# A nanobody on the helical face of an EAL domain-containing protein

The surface this nanobody covers is built mainly from helices and their adjoining loops, and it mixes aromatic and aliphatic side chains with charges of both signs. It belongs to an EAL domain-containing protein from Enterobacterales. All structures and outcomes here are computed, and none rests on a binding measurement.

Target sequence: MIITSFIAEPIMTTSGQLVGCELLTRFHCQDLPVLNSKYFIMAMDNERKRELLTRQLQAIELRASWFRDHRLFCTVNVDTLQARLCVYDSGITHLLDKLEFVRLEISEDFEGLELGIDHPVLRTMLNVGYRLFLDDLGSGRANVAALTTGCYEGLC

Starting nanobody: QVQLVESGGGLVQAGGSLRLSCAASGIISSISTMGWYRQAPGKERELVAGILLQFGDTYYADSVKGRFTISRDNAKNTVYLQMNSLKPEDTAVYYCAARVKKRPDLRYWGQGTQVTVSS

Computed backbone of the complex, before any changes:
């Protein structure tokens, strides 16, 4: 019924140099696209979100040599539950440890985001060595909303 | 360099309760996260509950939320899983796990303790 696919969207510097990709997830129901993939994911229960994140990381793993050979990073969006899975779930932590070029992008709907670096889950993610992007910086340099233009300056 | 010892498993009737304990020893200052996993025959090991030792944040699988409680005793370096309203579906070997603050991920496992819930 629901078909899930993954797309690697290029991330370019202002000078046009490819620096990474963002992993995007698309859902289709009977060949019709689900228009708000973020909202669709937010409605999933814990197990489905765990399975989705696992599938996203496995899809990136299939292309790991390409990312490494070209020295590119890959961003993966995580919501509040998925960020917790990144510190609690052994399968996901195992995949992330194999994928050093993956960066985790924190959703703007992330619960407790106002705590910033003092957030217990975010602090733990940094302590174990994950690289994070925080989507609360709507500066003139770049933000997630500008990804459709092909010009992007991310945070590391 | 970290040893984990589980205890508290056993046979219990549906609706009953058990409390599992996991005592950590060795180089425990490097542990960031502890948790409980379970594995029923023919199934994959699944995360049941977790706790961040430094911050006290907790996590529960949907199947146990509201029935199980993870807690800790820092003085004894022990993590507990209080399991209430047990169901036959909770029958499994329960494993304690500890994650250290390293990359690549280092995770230690206990030997496991059997929980059997009869109806």
């Amino acid at each position: 019924m629901i078909i899930t696919s993954f797309i690697a969207e290029p991330i370019m510097t202002t000078s046009g140099q490819l620096v990474g990709c963002e992993l995007l997830t698309r859902f289709h129901c009977q060949d019709l696209p689900v228009l708000n993939s973020k909202y669709f994911i937010m409605a999933m229960d814990n197990e489905r979100k765990r399975e989705l994140l696992t599938r996203q990381l496995q899809a990136i793993e299939l292309r790991a040599s390409w990312f490494r050979d070209h020295r590119l990073f890959c961003t993966v969006n995580v919501d509040t539950l998925q960020a917790r899975l990144c510190v609690y779930d052994s399968g996901i932590t195992h995949l992330l440890d194999k994928l050093e070029f993956v960066r985790l992008e924190i959703s703007e709907d992330f619960e407790g985001l106002e705590l910033g670096i003092d957030h217990p889950v975010l602090r733990t993610m940094l302590n174990v060595g994950y690289r994070l992007f925080l989507d609360d910086l709507g500066s003139g340099r770049a933000n997630v909303a500008a990804l459709t233009t092909g010009c992007y300056e991310g945070l590391c | 360099q970290v040893q984990l010892v589980e205890s508290g498993g056993g046979l219990v009737q549906a609706g009953g309760s058990l409390r599992l304990s996991c005592a950590a020893s060795g180089i425990i200052s490097s542990i960031s996260t502890m948790g409980w996993y379970r594995q029923a025959p023919g199934k994959e090991r699944e995360l049941v509950a977790g706790i961040l030792l430094q911050f006290g944040d907790t996590y529960y699988a949907d199947s146990v939320k509201g029935r199980f409680t993870i807690s800790r005793d820092n003085a004894k370096n022990t993590v507990y899983l209080q399991m209430n309203s047990l169901k036959p579906e909770d029958t499994a070997v329960y494993y304690c796990a500890a994650r250290v603050k390293k990359r690549p991920d280092l995770r230690y496992w206990g030997q496991g303790t059997q929980v059997t819930v009869s109806s």

Residues are numbered sequentially along each chain, without an antibody numbering scheme. In the starting model, the binder's CDR2 loop and nearby framework gather around target Tyr88, while CDR3 lies across target Thr93, Asp97 and Tyr130. Each round alters the best design so far and is compared with it.

## CDR2 and CDR3 around target Tyr88

Round 1 makes L52M in CDR2, where Leu52 rests against target Tyr88, Pro120 and Thr124. With L52M, the binder is predicted to grip the target far worse, and the substitution is dropped. No reliable pose emerges. Methionine is also hydrophobic, so the site probably depends on the compact, branched shape of leucine.

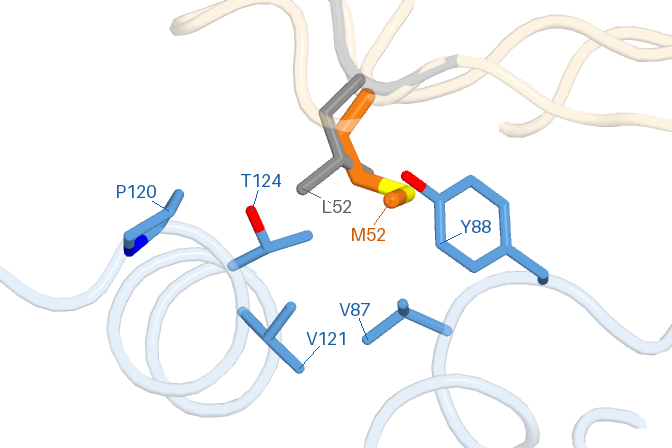
L52M overlaid on the earlier pose near target Tyr88, Pro120 and Thr124, with the old side chain gray, the new one orange and target residues blue. Each close-up shows one of several predicted models, with close polar atoms joined by dashes; a bond that most other predictions lack is treated as absent in the text.

Round 2 tests R107K in CDR3, where Arg107 touches target Ser90 and hydrogen-bonds to Thr93. The substitution produces a predicted loss in binding and is not kept. Lys107 still bonds to target Thr93 and adds a bond to the Ser90 backbone, while binder Arg99 gains a salt bridge with target Asp97. These contacts do not explain the loss.

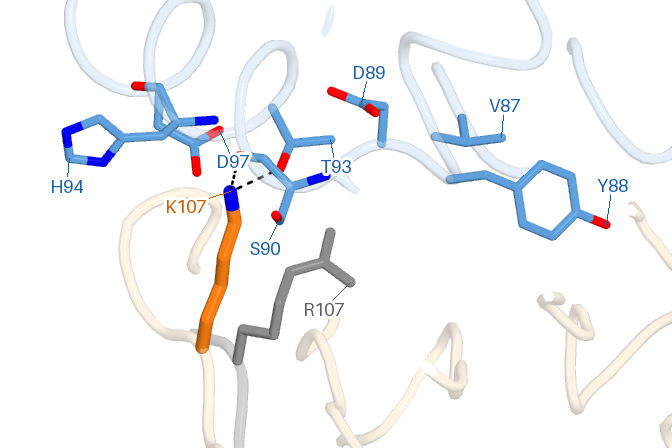
R107K beside target Ser90, Thr93 and Asp97.

Round 3 brings D57L to CDR2. Asp57 forms a salt bridge with target Arg84, hydrogen-bonds to Tyr88 and touches Pro120. The binder is now expected to bind far less readily, so Asp57 stays. The variant cannot be placed with confidence. Leucine is close to aspartate in size but uncharged, and it likely leaves target Arg84 without a partner.

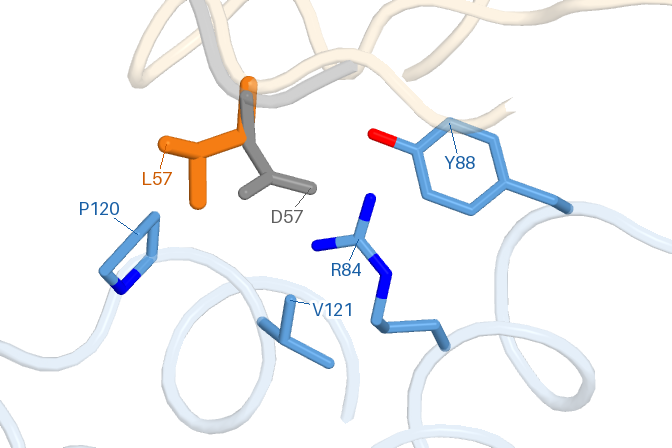
D57L overlaid on the earlier pose near target Arg84 and Tyr88.

Round 4 combines G50A+R99Q. Gly50 in CDR2 only grazes target Tyr88. Arg99 in CDR3 hydrogen-bonds to the target's Cys86 backbone and to Tyr130, and lies against Thr93 and Val128. With this pair, the modelled grip is far worse, and both are discarded. No dependable pose is found. Alanine might crowd target Tyr88, or glutamine might lack arginine's reach, but the effects cannot be separated.

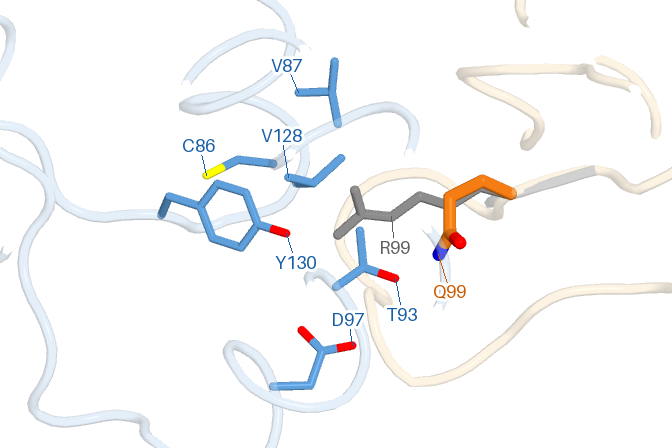
R99Q from G50A+R99Q, overlaid on the earlier pose near target Cys86, Thr93, Val128 and Tyr130.

## CDR3 along target Ser90, Thr93 and Asp97

Round 5 tries R107S, replacing the arginine that meets target Ser90 and Thr93. It produces a predicted gain in binding and gives a new best design so far. Ser107 makes no lasting contact with the target, but the backbone of binder Thr58 gains a hydrogen bond to target Tyr88. Since lysine does worse here and serine better, a small side chain may let this design settle differently, though the contacts leave the cause uncertain.

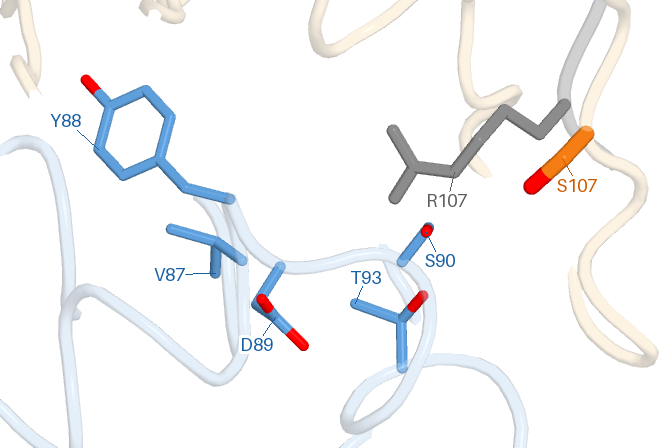
R107S near target Ser90 and Thr93.

Round 6 makes D105S+S107R. Asp105 in CDR3 sits against target Asp97, while Ser107 has no steady partner. The binder is now predicted to bind more readily, and both substitutions are carried forward. Ser105 hydrogen-bonds to target Asp97 through its backbone and side chain. The restored Arg107 meets target Ser90 and Thr93 again and bonds to the backbone of Val87 and Tyr88. Elsewhere, binder Leu52 gains a backbone bond to target Tyr88, while binder Thr58 loses its bonds to the target.

This design differs from the start only by D105S, so that substitution accounts for its advantage over the start. The likely reason is that a hydroxyl donor replaces a negative charge that faced another negative charge.

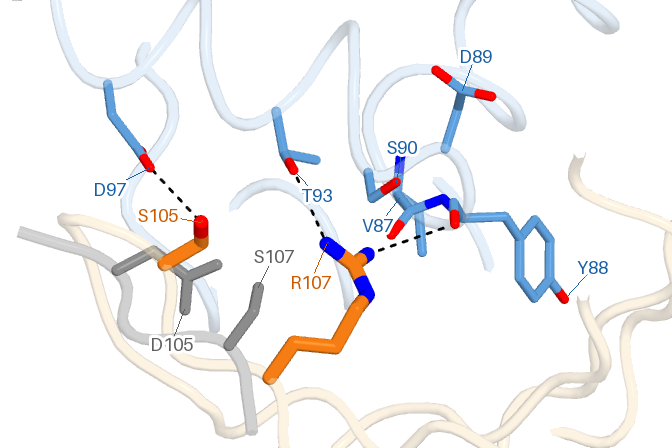
D105S+S107R beside target Val87, Tyr88, Ser90, Thr93 and Asp97.

Round 7 tests S105G, removing the side chain that bonds to target Asp97. With S105G, the binder is expected to grip worse, so Ser105 is retained. Gly105 keeps only the backbone bond to Asp97, and binder Leu52 loses its backbone bond to target Tyr88. Glycine also avoids the charge repulsion, which suggests that serine contributes something more, through its hydroxyl or by keeping the loop less flexible.

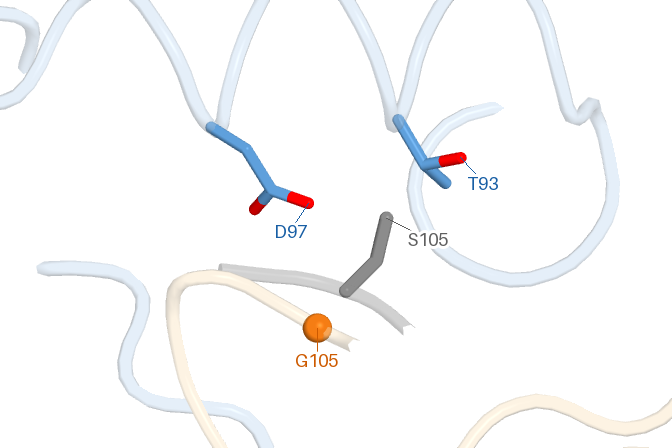
S105G near target Thr93 and Asp97.

## The rim from target Pro120 to Val128

Round 8 makes K102R in CDR3, where Lys102 only brushes target Asn127 and Val128. It produces no net change in predicted binding and is not adopted. Arg102 is just as loosely engaged, as might be expected when one long, positive side chain replaces another at the edge of an interface.

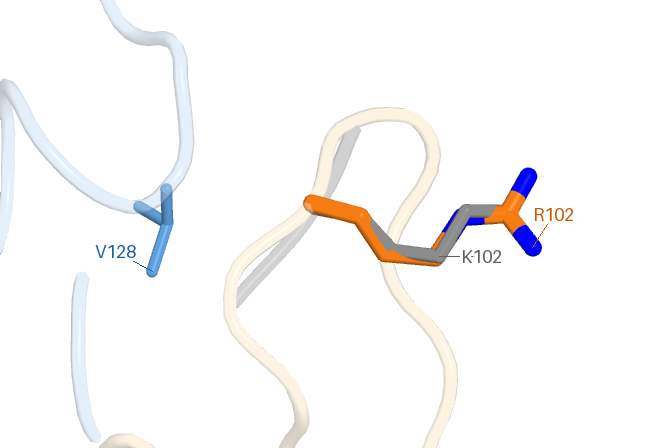
K102R near target Val128.

Round 9 tries F55Y in CDR2, where Phe55 lies against target Pro120 and Arg123. In the model, the binder binds about as before, and Phe55 stays. Tyr55 covers the same residues. The ring probably supplies the useful surface, and the added hydroxyl finds no partner on the target.

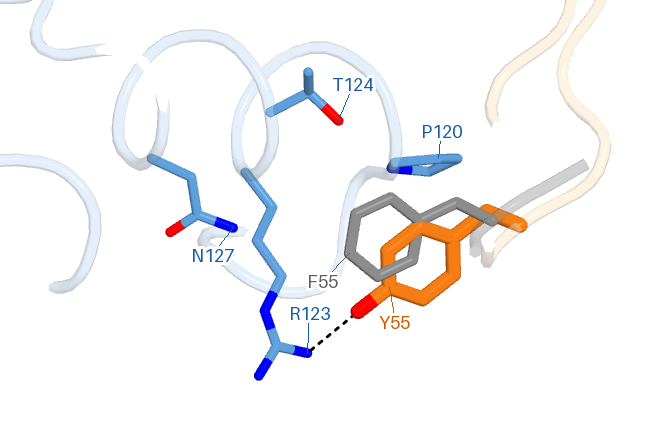
F55Y beside target Pro120 and Arg123.

Round 10 combines F55V+P104A, replacing that ring and the CDR3 proline that leans on target Asp97. With both, the predicted grip is far worse, and neither is kept. Val55 still touches target Pro120 but loses Arg123, while Ala104 lies against target Val128 and Tyr130 instead of Asp97. Lost ring surface and a reshaped CDR3 are both plausible causes.

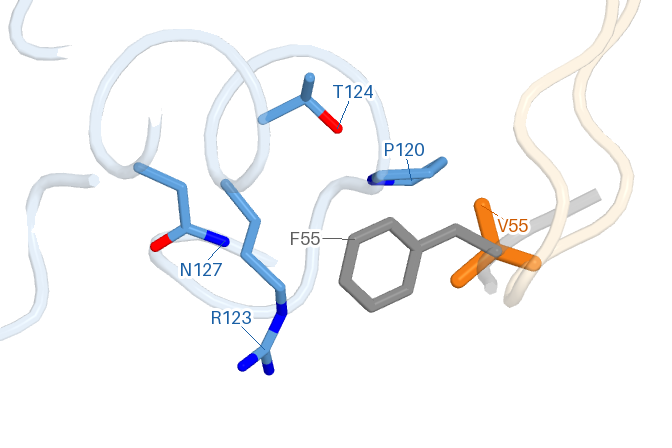
F55V from F55V+P104A, near target Pro120 and Arg123.

## CDR3 between target Asp97 and Tyr130

Round 11 makes P104F alone, again replacing the proline next to target Asp97. It produces a large predicted loss in binding and is rejected. Phe104 hardly reaches Asp97. CDR2 shifts too, as binder Leu52 loses its backbone bond to target Tyr88 and binder Asp57 loses close packing with target Arg84 and Val121. Proline restricts the backbone, so it may hold CDR3 in a shape that seats the whole binder.

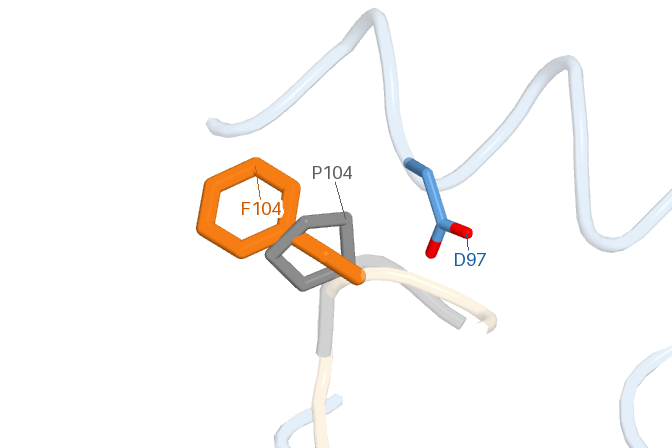
P104F beside target Asp97.

Round 12 tests R99W. Arg99 at this stage hydrogen-bonds to target Tyr130 and the backbone of Cys86 and Val87, and touches Thr93 and Val128. The binder is now predicted to bind far less readily, so Arg99 remains. The model yields no trustworthy pose. A broad, rigid indole probably cannot follow arginine's path or replace its spread of hydrogen-bond donors.

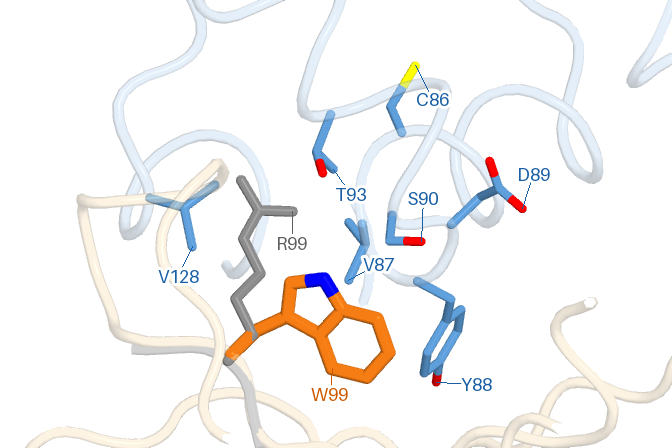
R99W overlaid on the earlier pose near target Cys86, Val87, Thr93 and Val128.

Round 13 brings K101L+K102R to neighbouring CDR3 lysines, both in only glancing contact with target Asn127 and Val128. With this pair, the computed grip is far worse, and it is set aside. No convincing pose forms. Because K102R alone is neutral, suspicion falls on K101L or on the combination, although the sparse contacts of Lys101 do not explain why.

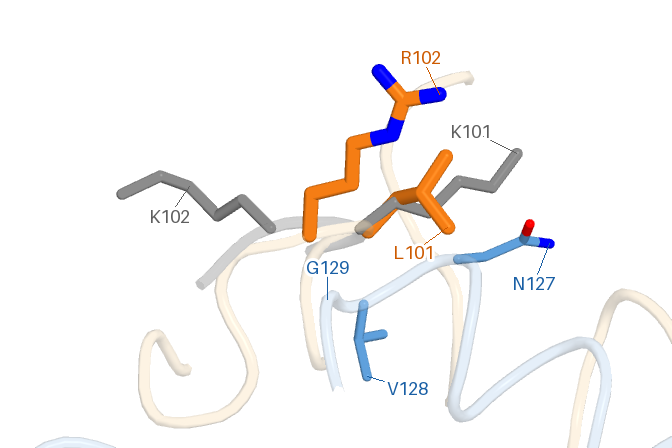
K101L+K102R overlaid on the earlier pose near target Asn127, Val128 and Gly129.

Round 14 combines S32N+R99L. Ser32 in CDR1 skims target Thr124 and Val128, while Arg99 links the target's Cys86 and Val87 backbone to Tyr130. The pair produces a predicted loss in binding and is not kept. Asn32 has no persistent contact, and Leu99 touches only target Thr93. Losing the arginine's hydrogen bonds is a likely cause, consistent with the glutamine and tryptophan variants, but S32N may contribute.

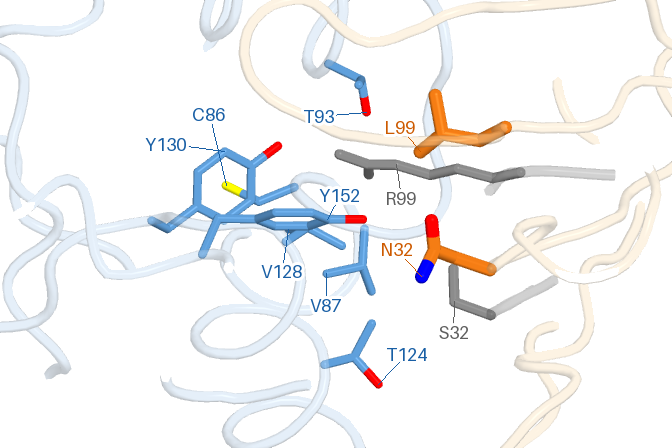
S32N+R99L near target Cys86, Val87, Thr93, Thr124, Val128 and Tyr130.

Round 15 makes V100I+P104R in CDR3, where Val100 grazes target Val128 and Pro104 rests on target Asp97. The binder is now expected to bind far less readily, and both are dropped. Ile100 remains marginal. Arg104 hydrogen-bonds to the target backbone at Leu96, Leu99 and Val128 and lies against Gly129 and Tyr130, but binder Thr33 and Leu52 each lose an interaction with target Tyr88. The new bonds may come at the expense of the central fit. This agrees with the other replacements of Pro104, although V100I is never tested alone.

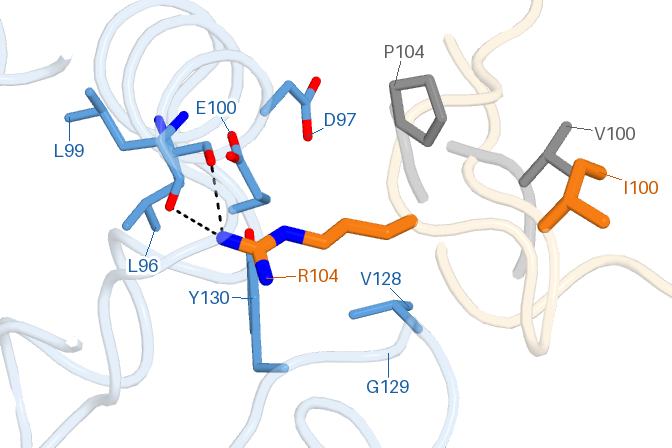
V100I+P104R near target Leu96, Asp97, Leu99, Val128 and Tyr130.

## CDR1 and CDR2 at target Arg84 and Tyr88

Round 16 tries D57E. Asp57 pairs with target Arg84, hydrogen-bonds to Tyr88 and touches Val121. With D57E, the binder is predicted to grip better, and this becomes the best design so far. Glu57 keeps only the salt bridge. The backbone of binder Ile51 now bonds to target Tyr88 and binder Leu52 reaches target Val121, while framework Tyr37 lets go of target Ser90. The extra methylene may preserve the charge pair while letting CDR2 settle around Tyr88. Together with the leucine result, this points to charge as the main requirement at position 57.

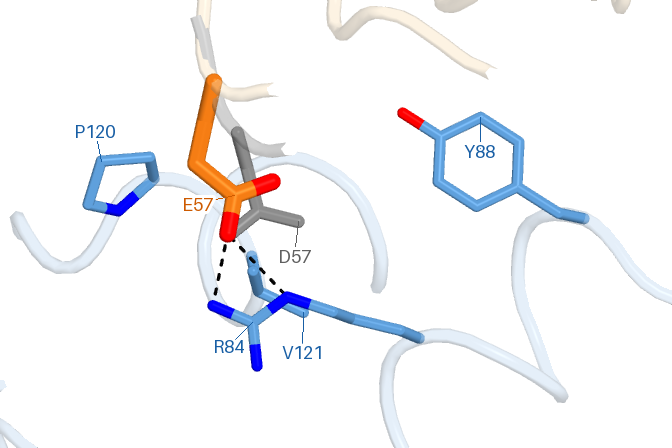
D57E beside target Arg84, Tyr88, Pro120 and Val121.

Round 17 combines T33M+L52M. Thr33 in CDR1 touches target Val87 and Tyr88, while Leu52 bonds to Tyr88 through its backbone and nestles among Tyr88, Pro120, Val121 and Thr124. The pair produces a large predicted loss in binding and is discarded. No credible pose results. L52M alone has the same effect in the starting design and may suffice here, so little can be concluded about T33M.

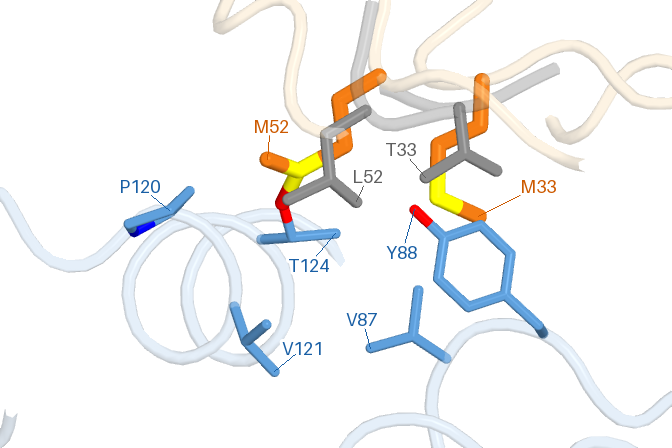
T33M+L52M overlaid on the earlier pose near target Val87, Tyr88, Pro120, Val121 and Thr124.

## The interface as a whole

The best design overall comes from round 16 and differs from the start by D57E+D105S. It is predicted to bind far better than the starting nanobody, and its interface is modelled with confidence.

Final nanobody: QVQLVESGGGLVQAGGSLRLSCAASGIISSISTMGWYRQAPGKERELVAGILLQFGETYYADSVKGRFTISRDNAKNTVYLQMNSLKPEDTAVYYCAARVKKRPSLRYWGQGTQVTVSS

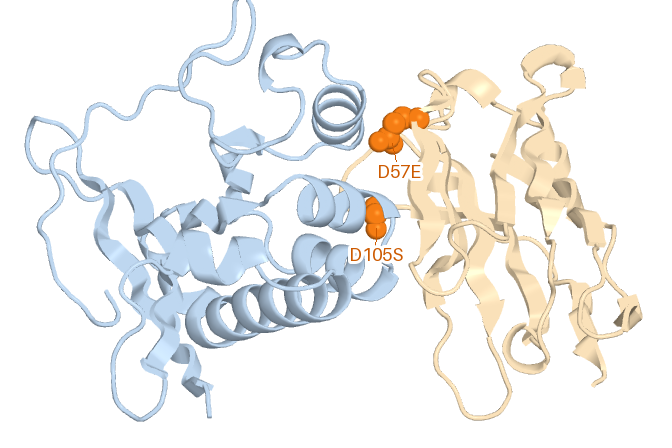
The final complex, with the target pale blue, the binder pale orange and the side chains that differ from the start as orange spheres.

The predictions favor a binder that closely surrounds target Tyr88, here with Thr33, Tyr37, Leu47, Ile51, Leu52 and Tyr59. Of these, only position 52 is tested alone, and it prefers branched leucine to methionine. Target Arg84 calls for an acid at binder position 57, with glutamate ahead of aspartate. At position 55, phenylalanine and tyrosine serve about equally against target Pro120 and Arg123.

In CDR3, the predictions favor arginine at 99 to span the target's Cys86 and Val87 backbone and Tyr130, proline at 104, and a small, neutral hydrogen-bond donor at 105 facing target Asp97. Lysine is the safer choice at 101, while 102 accepts lysine or arginine. Arg107 bonds to the target backbone and Thr93 in the final design, but serine does better than arginine alongside Asp105, so that preference is unsettled.

The models argue against an acid facing target Asp97, a hydrophobic residue in place of the partner of target Arg84, and replacement of binder Arg99 or Pro104, even when the new side chain brings hydrogen bonds of its own.